Designing a minibinder against a YdhG-like protein

The binder covers a patch of strands and neighbouring loops on a YdhG-like domain-containing protein from the Patescibacteria group. This surface mixes methionines and tyrosines with positively charged side chains. The binder is a helical protein of 67 residues.

Target sequence: MKTYKDINEYIKAIPKEFSPKVKEMREISKKLVPRGVESIKYGMPTIELNGKNFIHFASMKGHLGFYPAPSGIKAVEEELKKKGISFSKGCIRFPYDKPLPVPLITKVIKFRLKEEKSK

Starting binder: MSERERELAAIAEEGAREYARELVDVEDPDEILERAIDRYYDLGGEMDFEAFLIRLYEEIARLRRAR

Folding the sequences together gives this model.
């Protein structure tokens, strides 16, 4: 399992052509989760909230992987299908050759924030 | 340890052992991680994730050494 000190070290280590999308996702996350704490978990950029893992994202060979927990994915499942965006129970896959769908990512993160508030 | 915790541990152990066989020939560590996360949630996603990953990587390494 790869490890990194922080997200800056992670970004330096990945291929340069993939770093723009990781940087973009990081900025979206910082804006939407201002109380979130950055870390590396399982070799992935991670945002922690209230002492727990909240979301992860990572550069994969063919896409940027977004891991907002299954409930966040289920919340937007129909939109993902309609837009033809690849996903699994735990991952939404954003191709490098298309813009990040910021409105959809925002919906997912806001849903997860609402869940955390209810706890 | 509760009965539920023992059940989850058994699911994670069996799942890691079985799935390691599917991953033994995968060279890209990022692909291994992505597929492991998918499998974890397919198993229910209630087990200790770090423990599942550690066990999975141990089994992959064991299978690779046995070849």
């Amino acid at each position: 399992m790869k490890t990194y000190k922080d997200i800056n070290e992670y970004i330096k280590a990945i291929p340069k052509e993939f770093s723009p999308k990781v940087k973009e996702m990081r900025e979206i996350s910082k804006k939407l989760v201002p109380r979130g704490v950055e870390s590396i978990k399982y070799g992935m950029p991670t945002i922690e909230l209230n002492g727990k893992n909240f979301i992860h994202f990572a550069s994969m060979k063919g896409h940027l992987g977004f891991y907002p927990a299954p409930s966040g994915i289920k919340a937007v499942e129909e939109e993902l299908k309609k837009k033809g965006i690849s996903f699994s129970k735990g991952c939404i896959r954003f191709p490098y050759d298309k813009p990040l769908p910021v409105p959809l990512i925002t919906k997912v993160i806001k849903f997860r924030l609402k869940e955390e508030k209810s706890k | 340890m509760s009965e539920r915790e023992r059940e989850l541990a058994a699911i994670a152990e069996e799942g890691a052992r079985e799935y390691a066989r599917e991953l033994v020939d995968v060279e890209d560590p990022d692909e291994i991680l992505e597929r492991a996360i998918d499998r974890y949630y397919d198993l229910g996603g209630e087990m200790d994730f770090e423990a599942f990953l550690i066990r999975l990587y141990e089994e992959i390494a064991r299978l690779r050494r046995a070849r």

At the outset, the binder's second helix lies across the target's Met44, Met60, His63, Tyr67 and Arg93 and the loop from Ser88 to Gly90. Its third helix meets the target's Met1 and Tyr42. All structures here are computer models, and effects on binding are predicted from them rather than measured. Each step makes one or more substitutions in the best binder so far, the template, and is compared with it.

The first step, I37A/D42Y, is predicted to diminish binding greatly. The binder's Ile37 rests on the target's Met44 and Tyr67, while its Asp42 grazes the target's Lys89. The variant cannot be placed reliably. Alanine may leave a hollow, and tyrosine removes a charge complementary to lysine, but their effects cannot be separated.

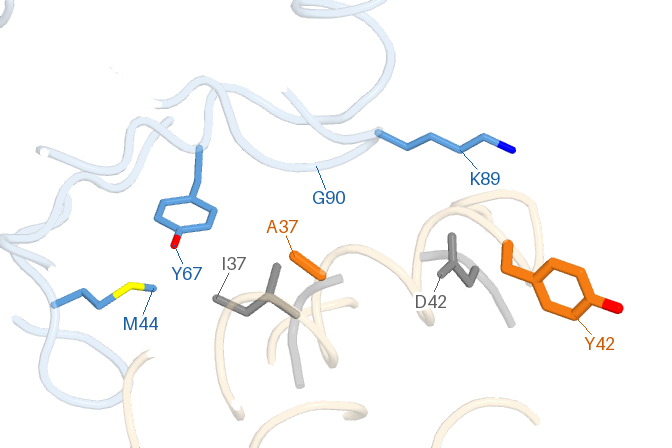
I37A/D42Y near target Met44, Tyr67, Lys89 and Gly90, with old side chains gray, new ones orange and target residues blue. Here and below, any dashes link polar atoms that lie close in one sampled model; only those that persist from model to model count as bonds in the text.

M47I is predicted to boost binding and enters the template. Neither side chain at this binder loop position touches the target steadily, but the binder's Ile37 gains contact with the target's Gly90. The branched isoleucine may act indirectly, by adjusting how the helices sit.

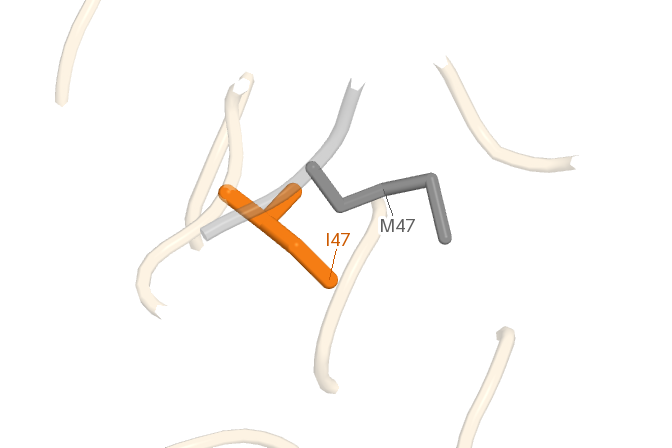
M47I, with no target residue close enough to draw.

With Y19L/R39K, predicted binding diminishes, so the template stays. Both positions lack lasting target contacts before and after. Elsewhere, the binder's Glu34 stops packing against the target's Tyr67, and its Asp38 loses a hydrogen bond to the backbone of target Gly90, suggesting a shift transmitted through the binder.

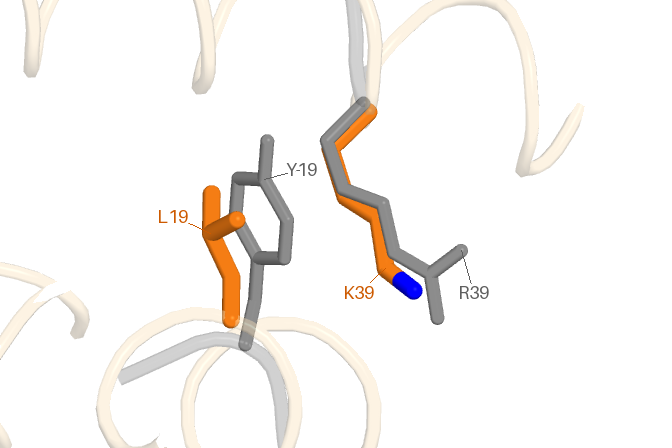
Y19L/R39K, with the old binder laid onto the new pose and no target residue within drawing range.

E34D is predicted to diminish binding sharply. In the template, Glu34 lies against the target's Met60, Tyr67 and Cys91, hydrogen-bonds to His63 and Tyr67, and forms a salt bridge with Arg93. Aspartate keeps the charge but is one carbon shorter, and its binding position is uncertain. Reach probably matters as well as charge.

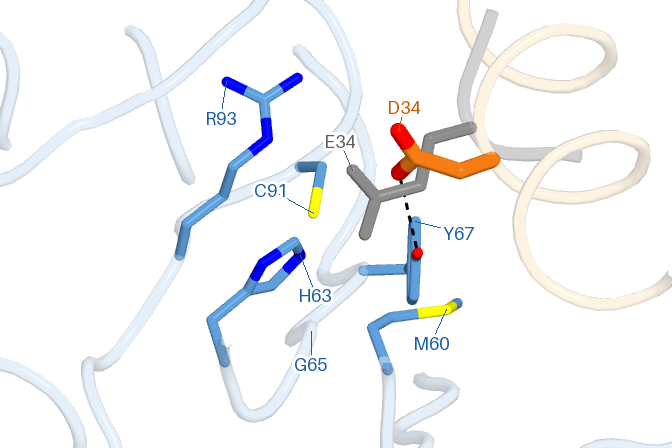
E34D among target Met60, His63, Tyr67, Cys91 and Arg93.

For I11R/R17E, the prediction is greatly diminished binding. Neither first-helix position engages the target in either form. The binder's Pro29 and Asp30 pick up the target's Lys2, and its Asp38 pairs with target Arg93. However, Asp30 leaves target Met60, and the binder's Glu34 loses hold of target Tyr67. New salt bridges need not compensate for a disturbed interface.

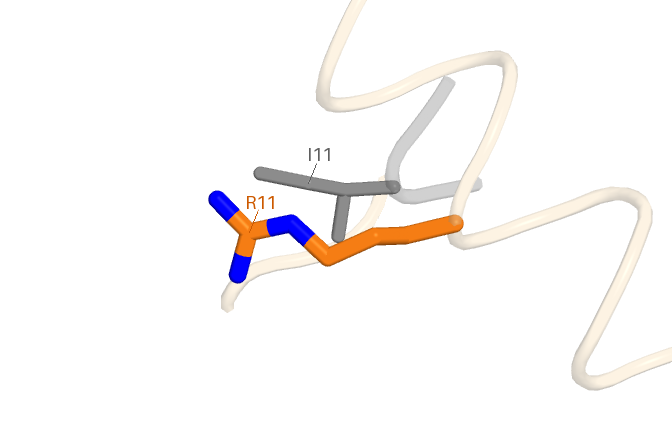
I11R, with no target residue near enough to show.

E34H/Y41T is also predicted to diminish binding greatly, and yields no dependable model of the complex. Histidine cannot supply the negative charge that the binder's Glu34 offers the target's Arg93. Threonine is much smaller than the binder's Tyr41, which covers the target's Pro70, Lys89 and Gly90. Either change could be responsible.

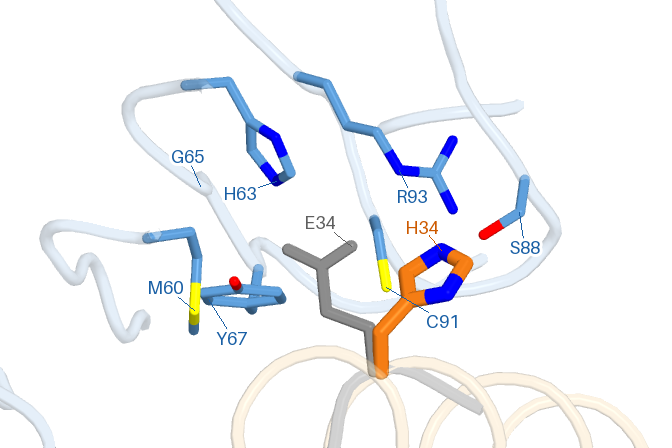
E34H laid onto the earlier pose, near target His63, Tyr67 and Arg93.

On its own, Y41K is predicted to diminish binding steeply. The variant has no convincing placement. A flexible, positive side chain replaces the ring lying on the target's Pro70, Lys89 and Gly90, so the likely costs are a lost flat packing surface and repulsion from Lys89.

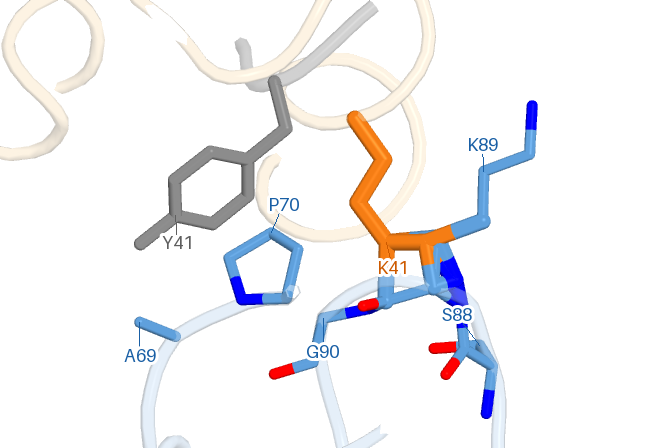
Y41K beside target Pro70, Lys89 and Gly90.

Predicted binding diminishes greatly with D42N too. In the current template, the binder's Asp42 forms a salt bridge with the target's Lys89. Asparagine is almost the same size but neutral, and the modelled arrangement becomes unreliable, which points to the charge as the useful feature.

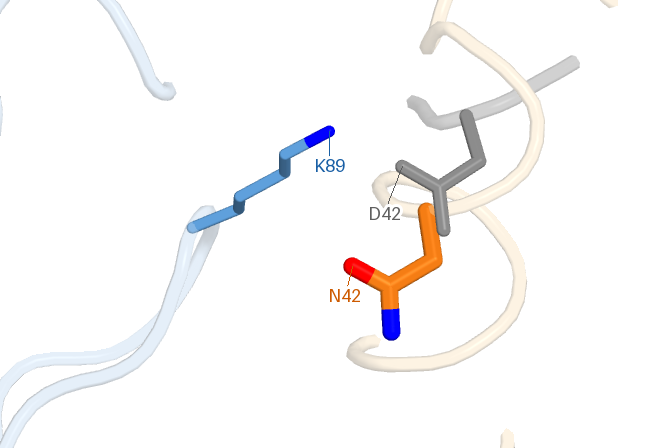
D42N beside target Lys89.

Combining them as E34D/D42N is predicted to diminish binding severely. The binder has less reach toward the target's His63, Tyr67 and Arg93 and no charge at position 42 for Lys89. As with each substitution alone, no trustworthy complex emerges.

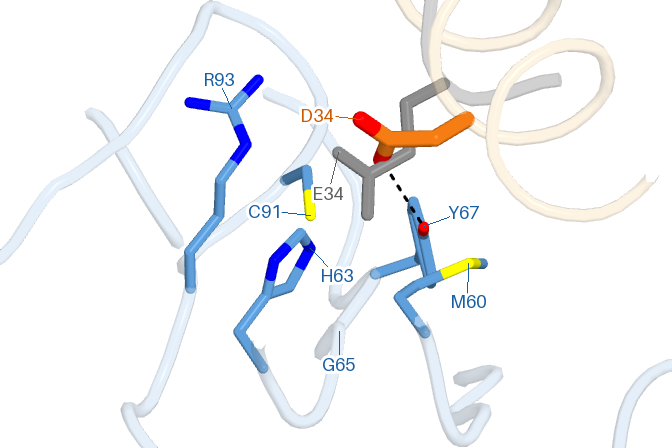
E34D near target His63, Tyr67 and Arg93.

L33R/F49I brings a prediction of much diminished binding. The binder's residue 33 still touches the target's Met44, and its residue 49 still touches target Tyr42. Its Asp38 gains a salt bridge to target Arg93, but Asp30 loses target Met60 and Glu34 loses target Tyr67. A charge among methionines, or a smaller partner for Tyr42, may unsettle the fit.

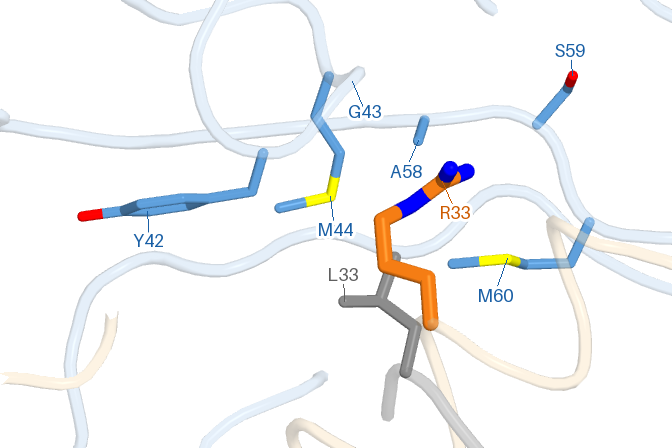
L33R near target Tyr42, Met44 and Met60.

The substitution I37L is predicted to diminish binding substantially. The template's Ile37 fits against the target's Tyr67 and Gly90, whereas the leucine variant cannot be positioned with confidence. The two side chains are equally large and similarly hydrophobic but branch at different carbons, so this site appears to select for shape.

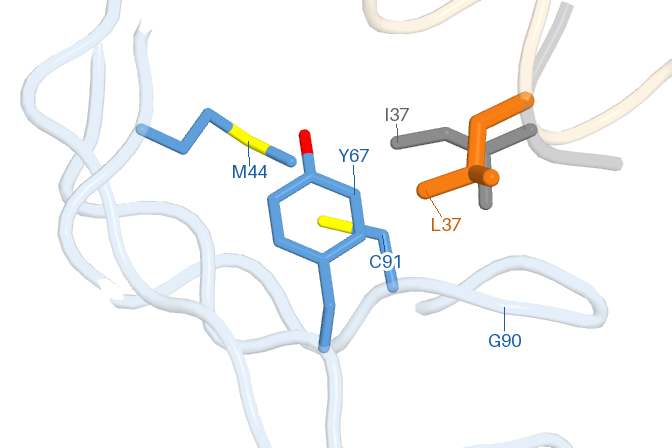
I37L among target Met44, Tyr67, Gly90 and Cys91.

With D42Q, binding is predicted to diminish greatly, and the binder's placement is again in doubt. Glutamine is longer than asparagine but just as unable to form a salt bridge with the target's Lys89. This strengthens the case for a negative charge here.

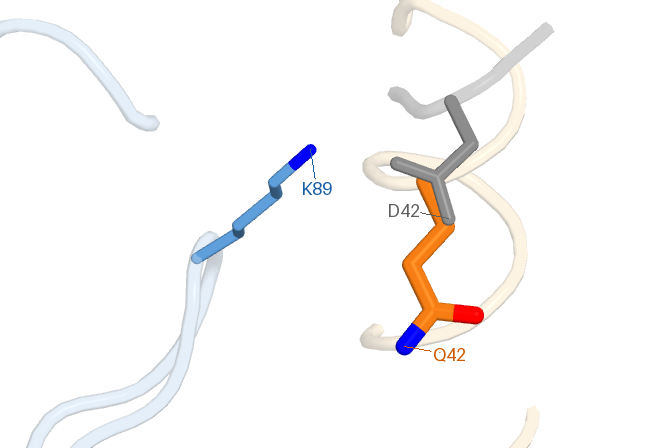
D42Q beside target Lys89.

D30S/L33M is predicted to diminish binding by a wide margin. The binder's Ser30 keeps contact with the target's Met60 but lacks the hydrogen bond Asp30 makes to the backbone of target Lys61. The binder's Met33 touches target Met1 instead of Met44, and its Ile37 leaves target Gly90. Together these changes may loosen the second helix.

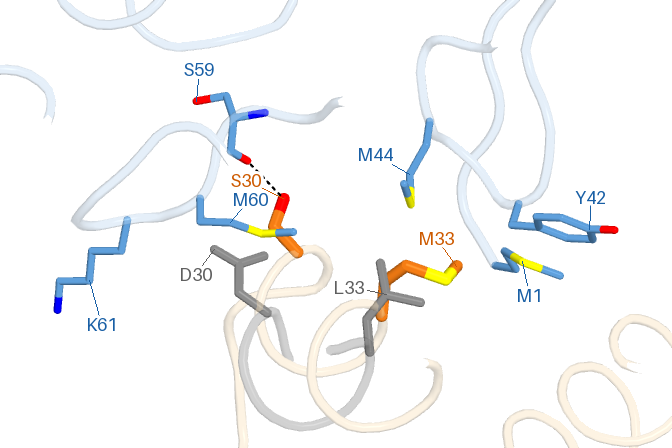
D30S/L33M near target Met1, Met44, Met60 and Lys61.

Greatly diminished binding is predicted for I37N/Y41M, whose bound arrangement remains unresolved. Asparagine brings a polar group to where isoleucine meets the target's Tyr67 and Gly90. Methionine lacks the ring that covers the target's Pro70 and Lys89. Both changes plausibly spoil the packing.

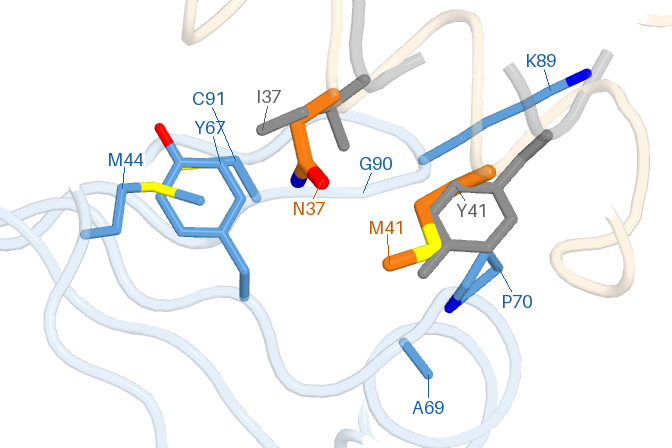
I37N/Y41M near target Tyr67, Pro70, Lys89 and Gly90.

R17E/L33F is predicted to boost binding and becomes the template. Where the binder's Leu33 touches only the target's Met44, Phe33 spans Tyr42, Met44 and Met60. The binder's Ile37 also gains target Cys91, and its Glu50 gains target Met1. An aromatic ring suits such methionine-rich surroundings and is the likelier cause, since position 17 stays off the interface, but neither substitution is tested alone.

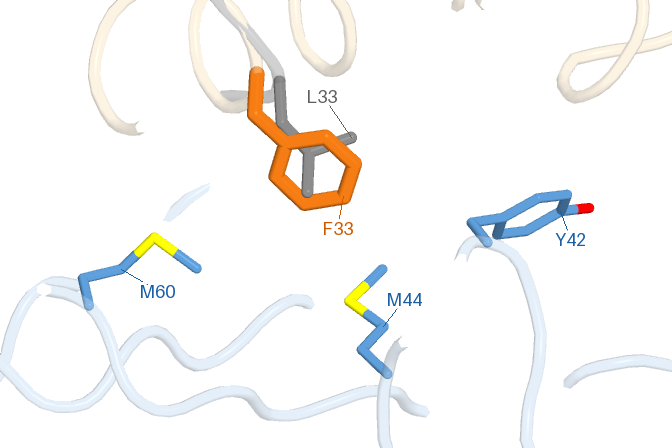
L33F among target Tyr42, Met44 and Met60.

E50D is predicted to diminish binding strongly. The binder's Glu50 lies against the target's Met1 and Tyr42. Aspartate retains Tyr42 and adds a backbone hydrogen bond with it, and the binder's Leu53 also gains Tyr42, but position 50 no longer reaches Met1. The longer side chain seems to fit better, though the contacts hardly explain so large an effect.

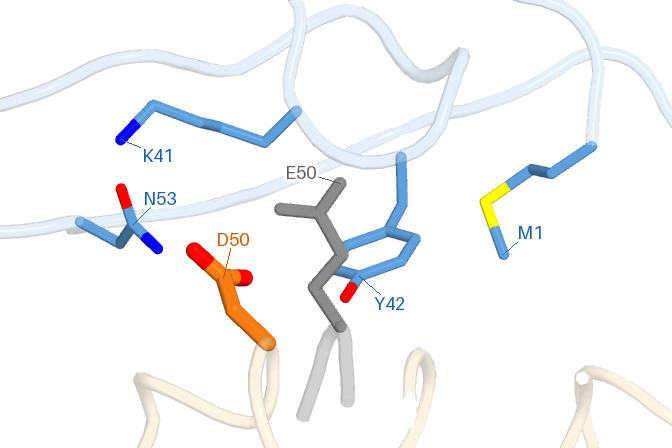
E50D near target Met1 and Tyr42.

For Y19L/Y57E, the prediction is a boost in binding, and both substitutions carry forward. The binder's position 19 remains away from the target. Its Tyr57 has no persistent contact in this template, and Glu57 only brushes the target's Met1, so the contacts do not explain the gain. Y19L fares differently here than with R39K, a reminder that a pair's outcome says little about each member.

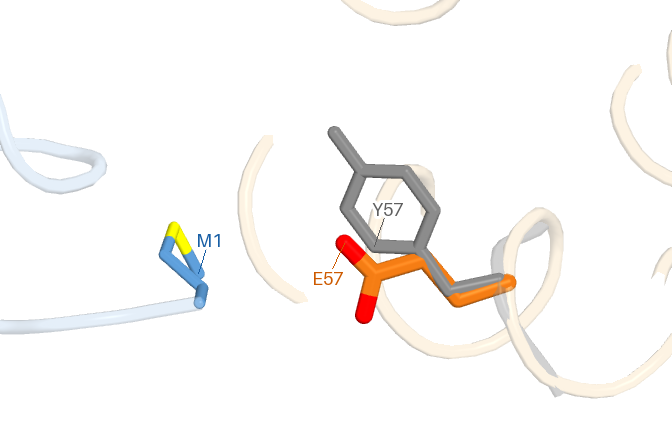
Y57E beside target Met1.

F33Y/F49Y is predicted to diminish binding drastically, leaving the template unchanged. The binder's Phe33 nestles among the target's Tyr42, Met44 and Met60, and its Phe49 also rests on Tyr42. Each gains only a hydroxyl, yet no reliable complex is found. Crowding or burial of an unpaired polar group at either site could account for this.

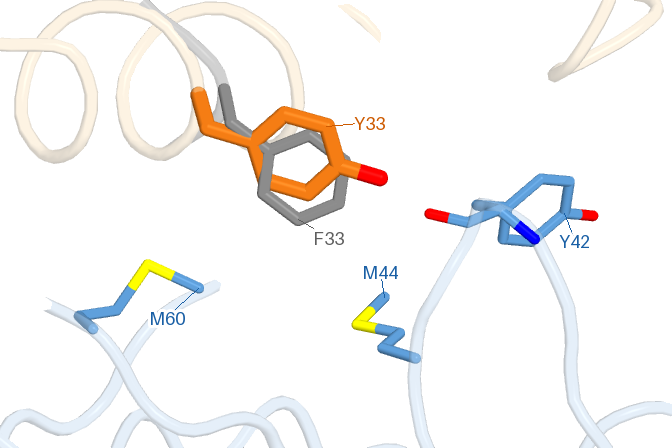
F33Y laid onto the earlier pose, near target Tyr42, Met44 and Met60.

The best design therefore carries R17E/Y19L/L33F/M47I/Y57E. Its interface is modelled with confidence, and it is predicted to bind far better than the starting binder.

Final binder: MSERERELAAIAEEGAEELARELVDVEDPDEIFERAIDRYYDLGGEIDFEAFLIRLEEEIARLRRAR

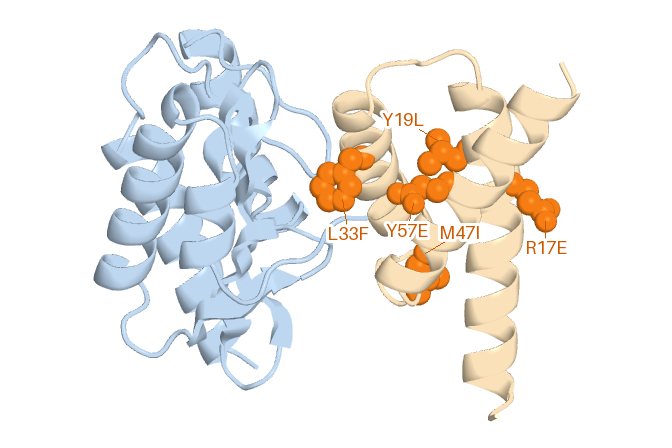
The final complex, with the target pale blue, the binder pale orange and side chains that differ from the start as orange spheres.

Against this target, the predictions favor a second helix that combines close packing with well-placed acids. For packing, they favor phenylalanine at binder position 33 against the target's Tyr42, Met44 and Met60, isoleucine at 37 against Tyr67, Gly90 and Cys91, and tyrosine at 41 over Ala69, Pro70, Lys89 and Gly90. Among the acids, the binder's Glu34 reaches target His63, Tyr67 and Arg93, and its Asp42 pairs with target Lys89. Its Asp30 hydrogen-bonds to the backbone of target Lys61, and its Asp38 to target Ser88 and Gly90, though neither is tested alone.

On the third helix, the favored binder keeps Phe49, Glu50 and Leu53 over the target's Tyr42 and Met1, with isoleucine in the preceding loop at 47. The predictions argue against shortening the binder's Glu34 or Glu50, neutralizing Asp42, reshaping Ile37, putting lysine at 41, or adding hydroxyls to Phe33 and Phe49 together. At these positions, even a chemically conservative substitution can carry a large predicted cost.